# A nanobody against a Herbaspirillum DUF4304 protein

The surface we are looking at is a patch of strands, bordered by loops and helix, on a DUF4304 domain-containing protein from Herbaspirillum. A nanobody covers it with its three binding loops, CDR1, CDR2 and CDR3. Every structure and outcome here is predicted, and none is measured.

Target sequence: MIEKTKFKKIFGEVFSGSGFAKKGQRWLLPGKDAIVVVNLQKSDFAEKFYVNIGIWLRALGESEFPQENHCQIQVRLGSLFAEHVSLIDKACSLELAEQSDIDELLTILRERLVPFCRLSLTLEGLRQHAEAKLFVGALIFKQARDLLEIA

Starting nanobody: QVQLQESGGGLVQAGESLRLSCAASGGTSSINVMGWFRQAPGKEREFVASIIWSGGNTYAMDFVKGRFTISRDNSKNTLYLQMNSLKPEDTAVYYCAAAKYWFDIYKLDGYNYWGQGTQVTVSS

Computed backbone of the complex, before any changes:
């Protein structure tokens, strides 16, 4: 069991030294072609968080601080790295998470998510993610599919 | 507070068409998804179709594929459901719904805001 405030602090520390700008429960990484947004969404039904990732394509509209649920590409961490979905769900469940679950989550964030975000800052990087099937579980707007040349 | 108001329901003969409308107002900038559900007498409310508001992606159940078309007019904040080739089993109250996130698009619990519903009755 972990307190909500402690979880948010530990989660946010991953992004503090990595060039992300914090705005509330969102961490934003601006790049050449895109702005990546990482968000903690509190569940309405349980003491848990969802980790949402939005990618805002600059060619499709102007926004300095896009909200993750308005981005042209939207995915959850557990869908993005589906081999880790059970661990991610447990680590984000405030009543069930053990310290070892949280430590493994932090490793995923540092070693998988942050590099994913950095590569997502250009159209070429996003196309590489699509070729690697990382967006299979993502919402991608029609205009974004056209821009990224995805069927 | 998001408010949703349905219109366009009524009584029609089998094989005819209806177009439902849902006007959205109040705080709509938080919405990512709008959609339609229906509830026939004695049955649970079920998903019909939805659209990603900004992106235009659509989702629909197989039982309405080819007959119902969901669409939107962003300038009027209005959602539409064009229902063609109506059958008596389409008789239900149709509800407009809106959601902040798309991740549970097929489920009642995925939607944050609901209209009061509009009756569609299809006679044989």
């Amino acid at each position: 069991m972990i307190e909500k405030t402690k979880f948010k602090k530990i989660f946010g520390e991953v992004f503090s030294g990595s060039g992300f700008a914090k705005k509330g429960q969102r961490w934003l990484l601006p790049g050449k072609d895109a702005i990546v947004v990482v968000n903690l969404q509190k569940s309405d039904f349980a003491e848990k968080f969802y980790v949402n990732i939005g990618i805002w394509l600059r060619a499709l509209g102007e926004s300095e601080f896009p909200q993750e649920n308005h981005c042209q590409i939207q995915v959850r961490l557990g869908s993005l790295f589906a081999e880790h979905v059970s661990l991610i769900d447990k680590a984000c469940s405030l009543e069930l998470a053990e310290q070892s679950d949280i430590d493994e989550l932090l490793t995923i964030l540092r070693e998988r998510l942050v590099p994913f975000c950095r590569l997502s800052l250009t159209l070429e990087g996003l196309r590489q993610h699509a070729e690697a099937k990382l967006f299979v579980g993502a919402l991608i707007f029609k205009q974004a599919r056209d821009l990224l040349e995805i069927a | 507070q998001v408010q949703l108001q349905e219109s366009g329901g009524g009584l029609v003969q089998a094989g005819e068409s209806l177009r439902l409308s849902c006007a959205a107002s109040g705080g709509t900038s938080s919405i990512n998804v709008m959609g339609w559900f229906r509830q026939a007498p004695g049955k649970e409310r079920e998903f019909v179709a939805s659209i990603i508001w900004s992106g235009g992606n659509t989702y629909a159940m197989d039982f309405v594929k080819g007959r119902f078309t969901i669409s939107r007019d962003n300038s009027k904040n209005t959602l539409y459901l064009q229902m063609n080739s109506l059958k008596p089993e389409d008789t239900a109250v149709y509800y407009c719904a809106a959601a902040k996130y798309w991740f549970d698009i097929y489920k009642l619990d995925g939607y944050n805001y609901w209209g009061q519903g509009t009756q569609v009755t299809v006679s044989s």

Numbering runs sequentially along each chain, not by an antibody scheme. Substitutions are always in the binder, and each variant is built on the incumbent, the best design so far.

## The target's helical edge and the loop around F45

We begin with N32→W in CDR1 and G56→N in CDR2: predicted to be a far poorer binder than the starting design. N32 hydrogen-bonds to the target's Q74 and the backbone of N69, while G56 has no steady contact. The variant finds no reliable pose. Perhaps tryptophan is too bulky for this polar spot, but the effects cannot be separated.

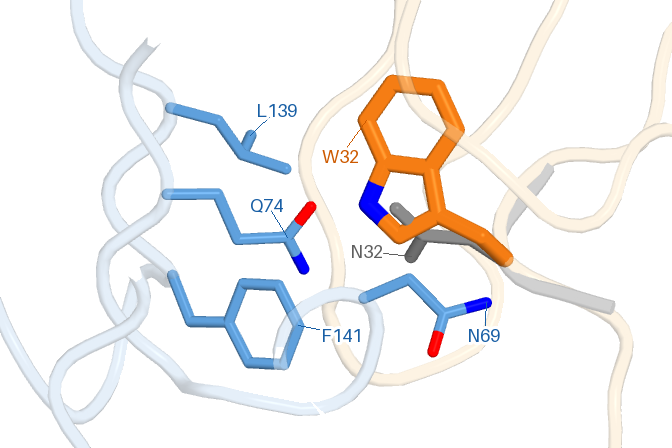
N32→W laid onto the earlier pose near target N69, Q74, L139 and F141, with the old side chain gray, the new one orange and target residues blue. These views use one predicted model apiece and draw its polar contacts as dashes; the description keeps to bonds found in a majority of the models.

With G55→M in CDR2 and Y111→D in CDR3, predicted binding outperforms the incumbent's. Methionine packs against the target's F141, which glycine only grazed. Y111 had no steady partner, whereas D111 packs against target F45 and hydrogen-bonds to S43, Y50 and the backbone of D44. These donors suit a carboxylate, plausibly offsetting the nearby negative charge of D44. The pose shifts, and we keep both substitutions.

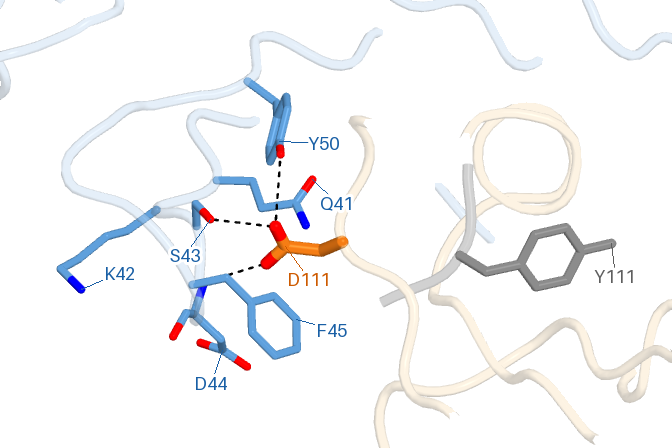
Y111→D, with the old binder laid onto the new pose, near target S43, D44, F45 and Y50.

Following S30→T and N32→R in CDR1, the binder is expected to bind more weakly. Arginine packs against target N69 and H70 and hydrogen-bonds to H70, but positions 30 and 32 both lose their hydrogen bonds to N69. The smaller originals may fit this edge better.

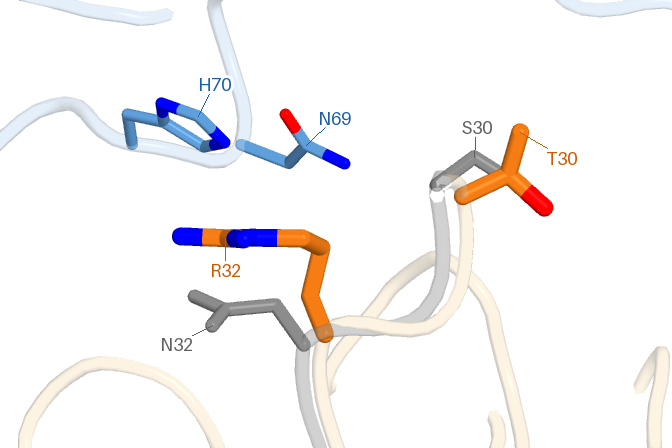
N32→R and S30→T beside target N69 and H70.

By the model's reckoning, Y101→H with Y113→V, both in CDR3, gives a weaker binder than the incumbent. Histidine keeps tyrosine's packing, trading a hydrogen bond with target N39 for one with Q41. Valine loses Y113's bond to target D44 and hardly reaches F45, which looks the likelier cost.

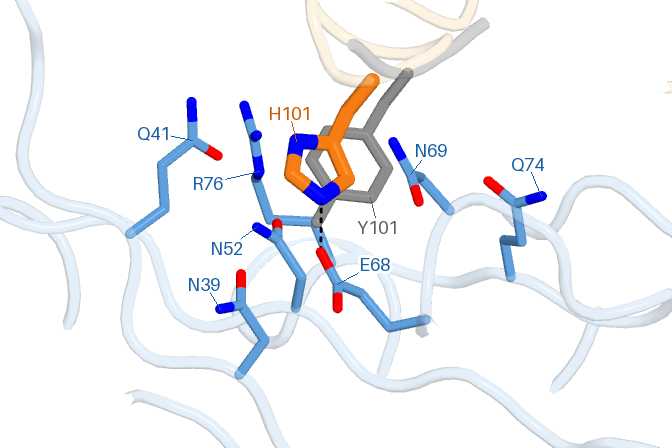
Y101→H among target N39, Q41, N52, E68 and N69.

## The central strands and their borders

Relative to the incumbent, the variant with I52→S in CDR2 and F103→L in CDR3 is predicted to bind better. Serine gives up isoleucine's packing on target F141. Leucine keeps phenylalanine's contacts with target Q74, V75 and R76 and adds N52, so it may sit more snugly on the strands. Meanwhile the binder's N57 and Y59 pick up target F141 and L139 respectively, M55 meets H70, and CDR1 loses contacts. This variant becomes the incumbent.

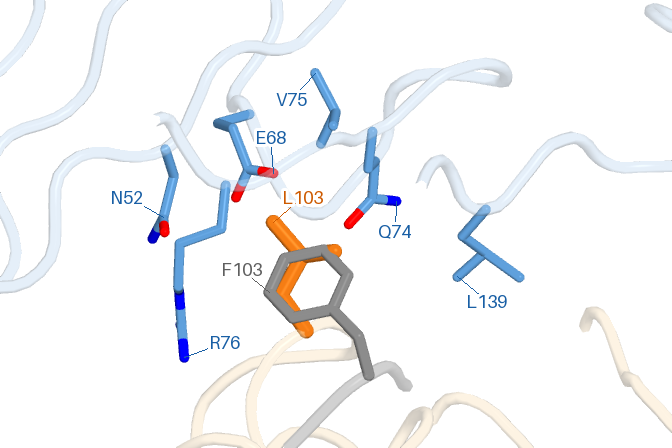
F103→L against target N52, Q74, V75 and R76.

Next come N112→S and Y113→F in CDR3: a poorer binder, as modelled. Position 112 still only brushes target F45, and the ring at 113 still packs on it. The contacts do not explain the drop.

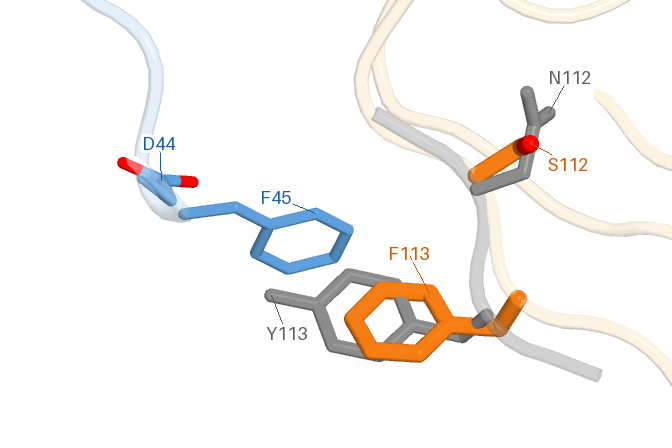
Y113→F and N112→S near target D44 and F45.

With V33→I in CDR1 and L103→V and D104→E in CDR3, predicted binding falls far below the incumbent's. Position 33 loses a faint touch on target N69. Glutamate preserves the salt bridge to target R76 but not aspartate's hydrogen bond to Q41. Valine retains only R76 among leucine's partners, suggesting that it is too short.

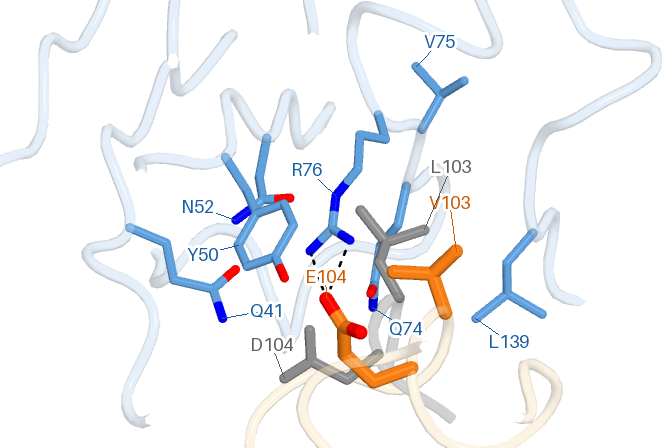
L103→V and D104→E near target Q41, N52, Q74, V75 and R76.

Following L103→F and D111→Y, modelled binding is far weaker. No dependable pose emerges to replace leucine's packing and aspartate's hydrogen bonds. Both residues are returns to the starting design, which does have a pose, so their effect seems to depend on the surrounding sequence.

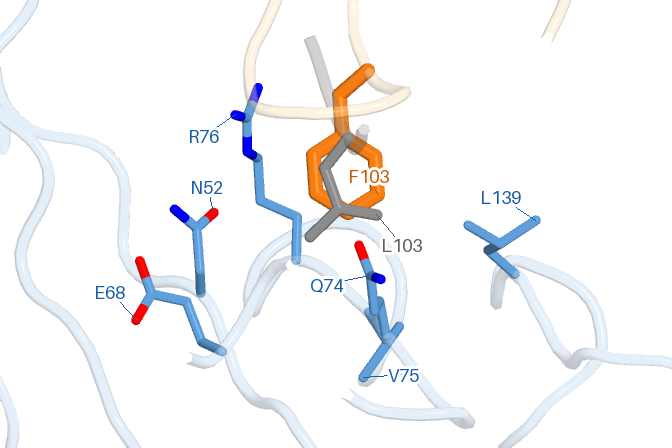
L103→F near target N52, Q74, V75 and R76.

The model reckons Y106→P with D111→Y, both in CDR3, a far weaker binder. Y106 packs on target L139 in the incumbent, and D111 bonds to the loop around S43, but the variant has no trustworthy pose. Proline may distort CDR3, and tyrosine cannot mimic a compact carboxylate.

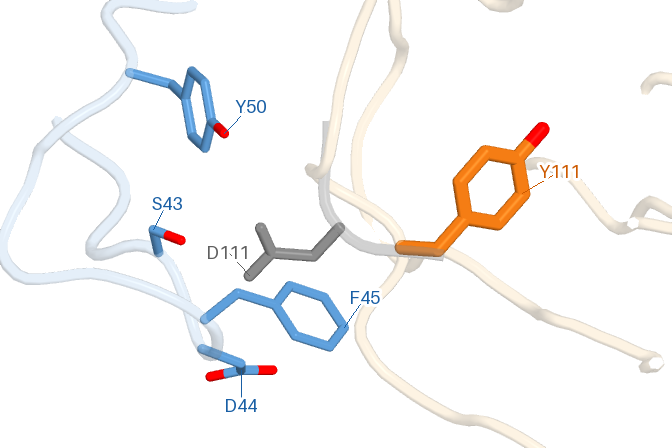
D111→Y near target S43, D44, F45 and Y50.

Against the incumbent, Y106→E with G110→E is expected to bind far worse. E110 forms a salt bridge with target K48 and packs on Y50, which glycine scarcely touched. But E106 loses target L139, and the binder's W102, L103 and D109 shed contacts with the strands. A new salt bridge does not guarantee a better interface.

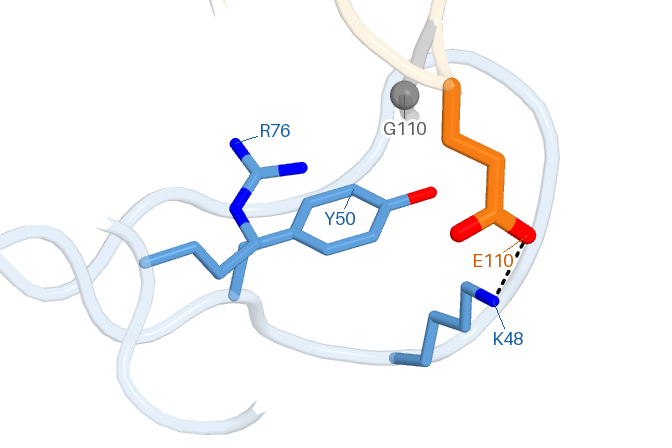
G110→E near target K48, Y50 and R76.

Now M55→G and L103→F: computed to be a far poorer binder. Glycine loses methionine's packing on target H70, and phenylalanine misses target N52. The binder's N57 and Y59 also let go of target F141, so a looser CDR2 may contribute.

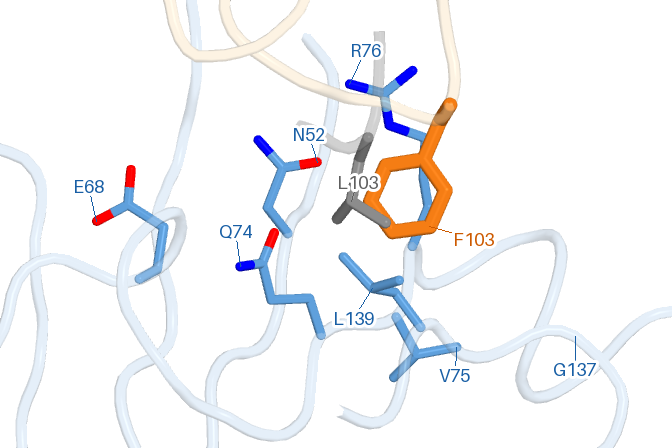
L103→F beside target N52, Q74, V75 and R76.

The variant with N57→H, L103→T and D111→N is predicted to underperform the incumbent by a wide margin. The original residues engage target F141, the strands and the S43 loop, respectively. Threonine offers less nonpolar surface and asparagine lacks the charge, but without a credible pose we cannot single out either.

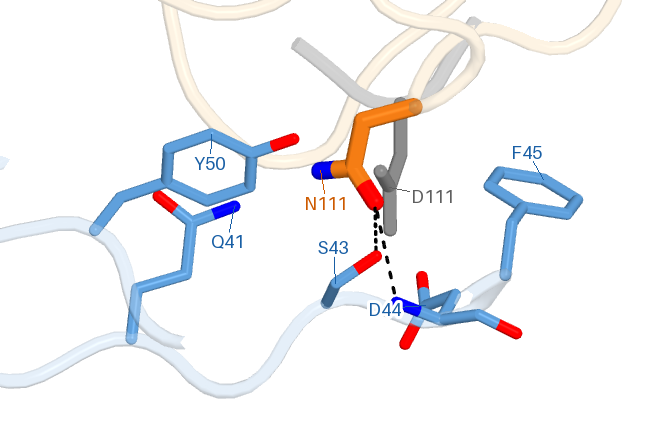
D111→N near target S43, D44, F45 and Y50.

After L103→I and Y113→F, expected binding is far weaker. F113 keeps the packing on target F45. Isoleucine holds target V75 and R76 but loses N52 and Q74, and the binder's K100 loses its backbone bond to N69. Isoleucine is leucine's size, so branching close to the backbone may be the trouble.

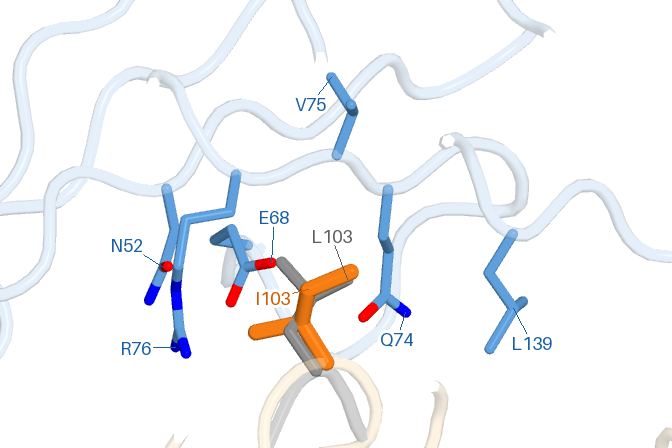
L103→I against target N52, Q74, V75 and R76.

In the model, S54→P and Y59→M in CDR2, with L103→V, make a far weaker binder. Proline replaces a hydrogen bond to target H70 with packing, methionine loses tyrosine's contacts with L139 and F141, and valine again reaches only R76. Any of these could contribute.

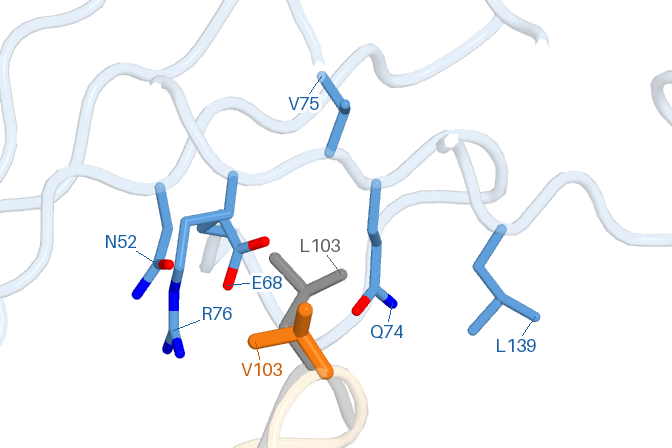
L103→V near target N52, Q74, V75 and R76.

Relative to the incumbent, the variant with M55→N, L103→F and K107→Q is predicted to bind far worse. M55 and L103 supply packing in the incumbent, while K107, in CDR3, just skims target V136 and G137. No convincing pose is found, leaving the cause open.

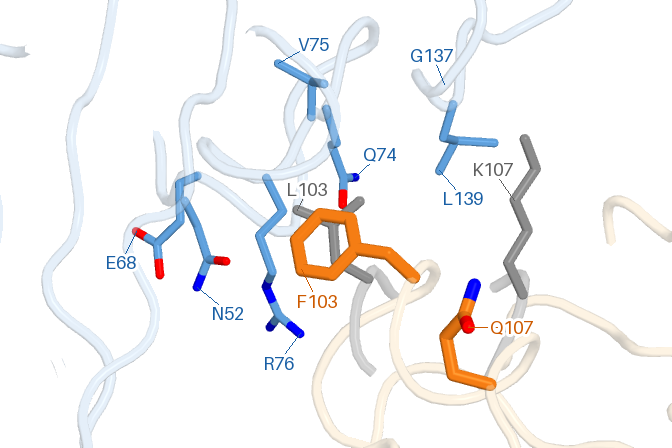
L103→F and K107→Q near target Q74, V75, R76 and G137.

Now S52→I in CDR2, with K100→I and Y101→F in CDR3: expected to be a better binder than the incumbent. I52 regains target F141. I100 trades lysine's salt bridge with target D44 for packing on Q41, keeping the backbone bond to N69. As the pose shifts, the ring at 101 moves from target Q41 and N69 onto N52, Q74, V75 and R76, the patch L103 had covered. Shedding the hydroxyl may make it easier to bury there. CDR1 regains its bonds to N69, although Y59 loses its packing. We keep all three substitutions.

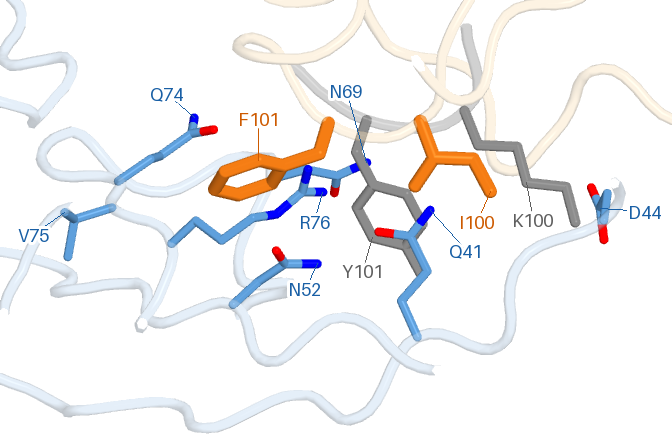
Y101→F and K100→I near target Q41, D44, N52, N69, Q74, V75 and R76.

## The whole interface

That variant is the best overall, with a confidently modelled interface and predicted binding far better than the start's. It carries G55→M, K100→I, Y101→F, F103→L and Y111→D.

Final nanobody: QVQLQESGGGLVQAGESLRLSCAASGGTSSINVMGWFRQAPGKEREFVASIIWSMGNTYAMDFVKGRFTISRDNSKNTLYLQMNSLKPEDTAVYYCAAAIFWLDIYKLDGDNYWGQGTQVTVSS

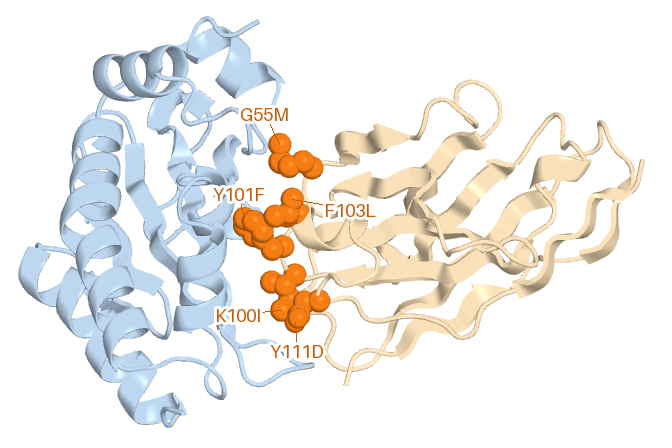
The final complex, with the target pale blue, the binder pale orange and side chains that differ from the start as orange spheres.

So what does this target want? The predictions favor nonpolar packing on its strands, from N52 to the Q74–R76 stretch, supplied by the binder's F101, W102 and L103, with I100 against target Q41. They favor aspartate at binder position 104, pairing with target R76, and at 111, accepting hydrogen bonds from target S43, Y50 and the D44 backbone. Tyrosine at 113 covers target F45 and bonds to D44. In CDR2, I52, M55 and N57 gather around target F141, while the small, polar S30 and N32 of CDR1 hold target N69.

The predictions disfavor variants with bulky residues at 32, with valine, isoleucine, threonine or a return to phenylalanine at 103, or without D111, Y106 or Y113. Because the substitutions always come in groups, each of these preferences remains an inference.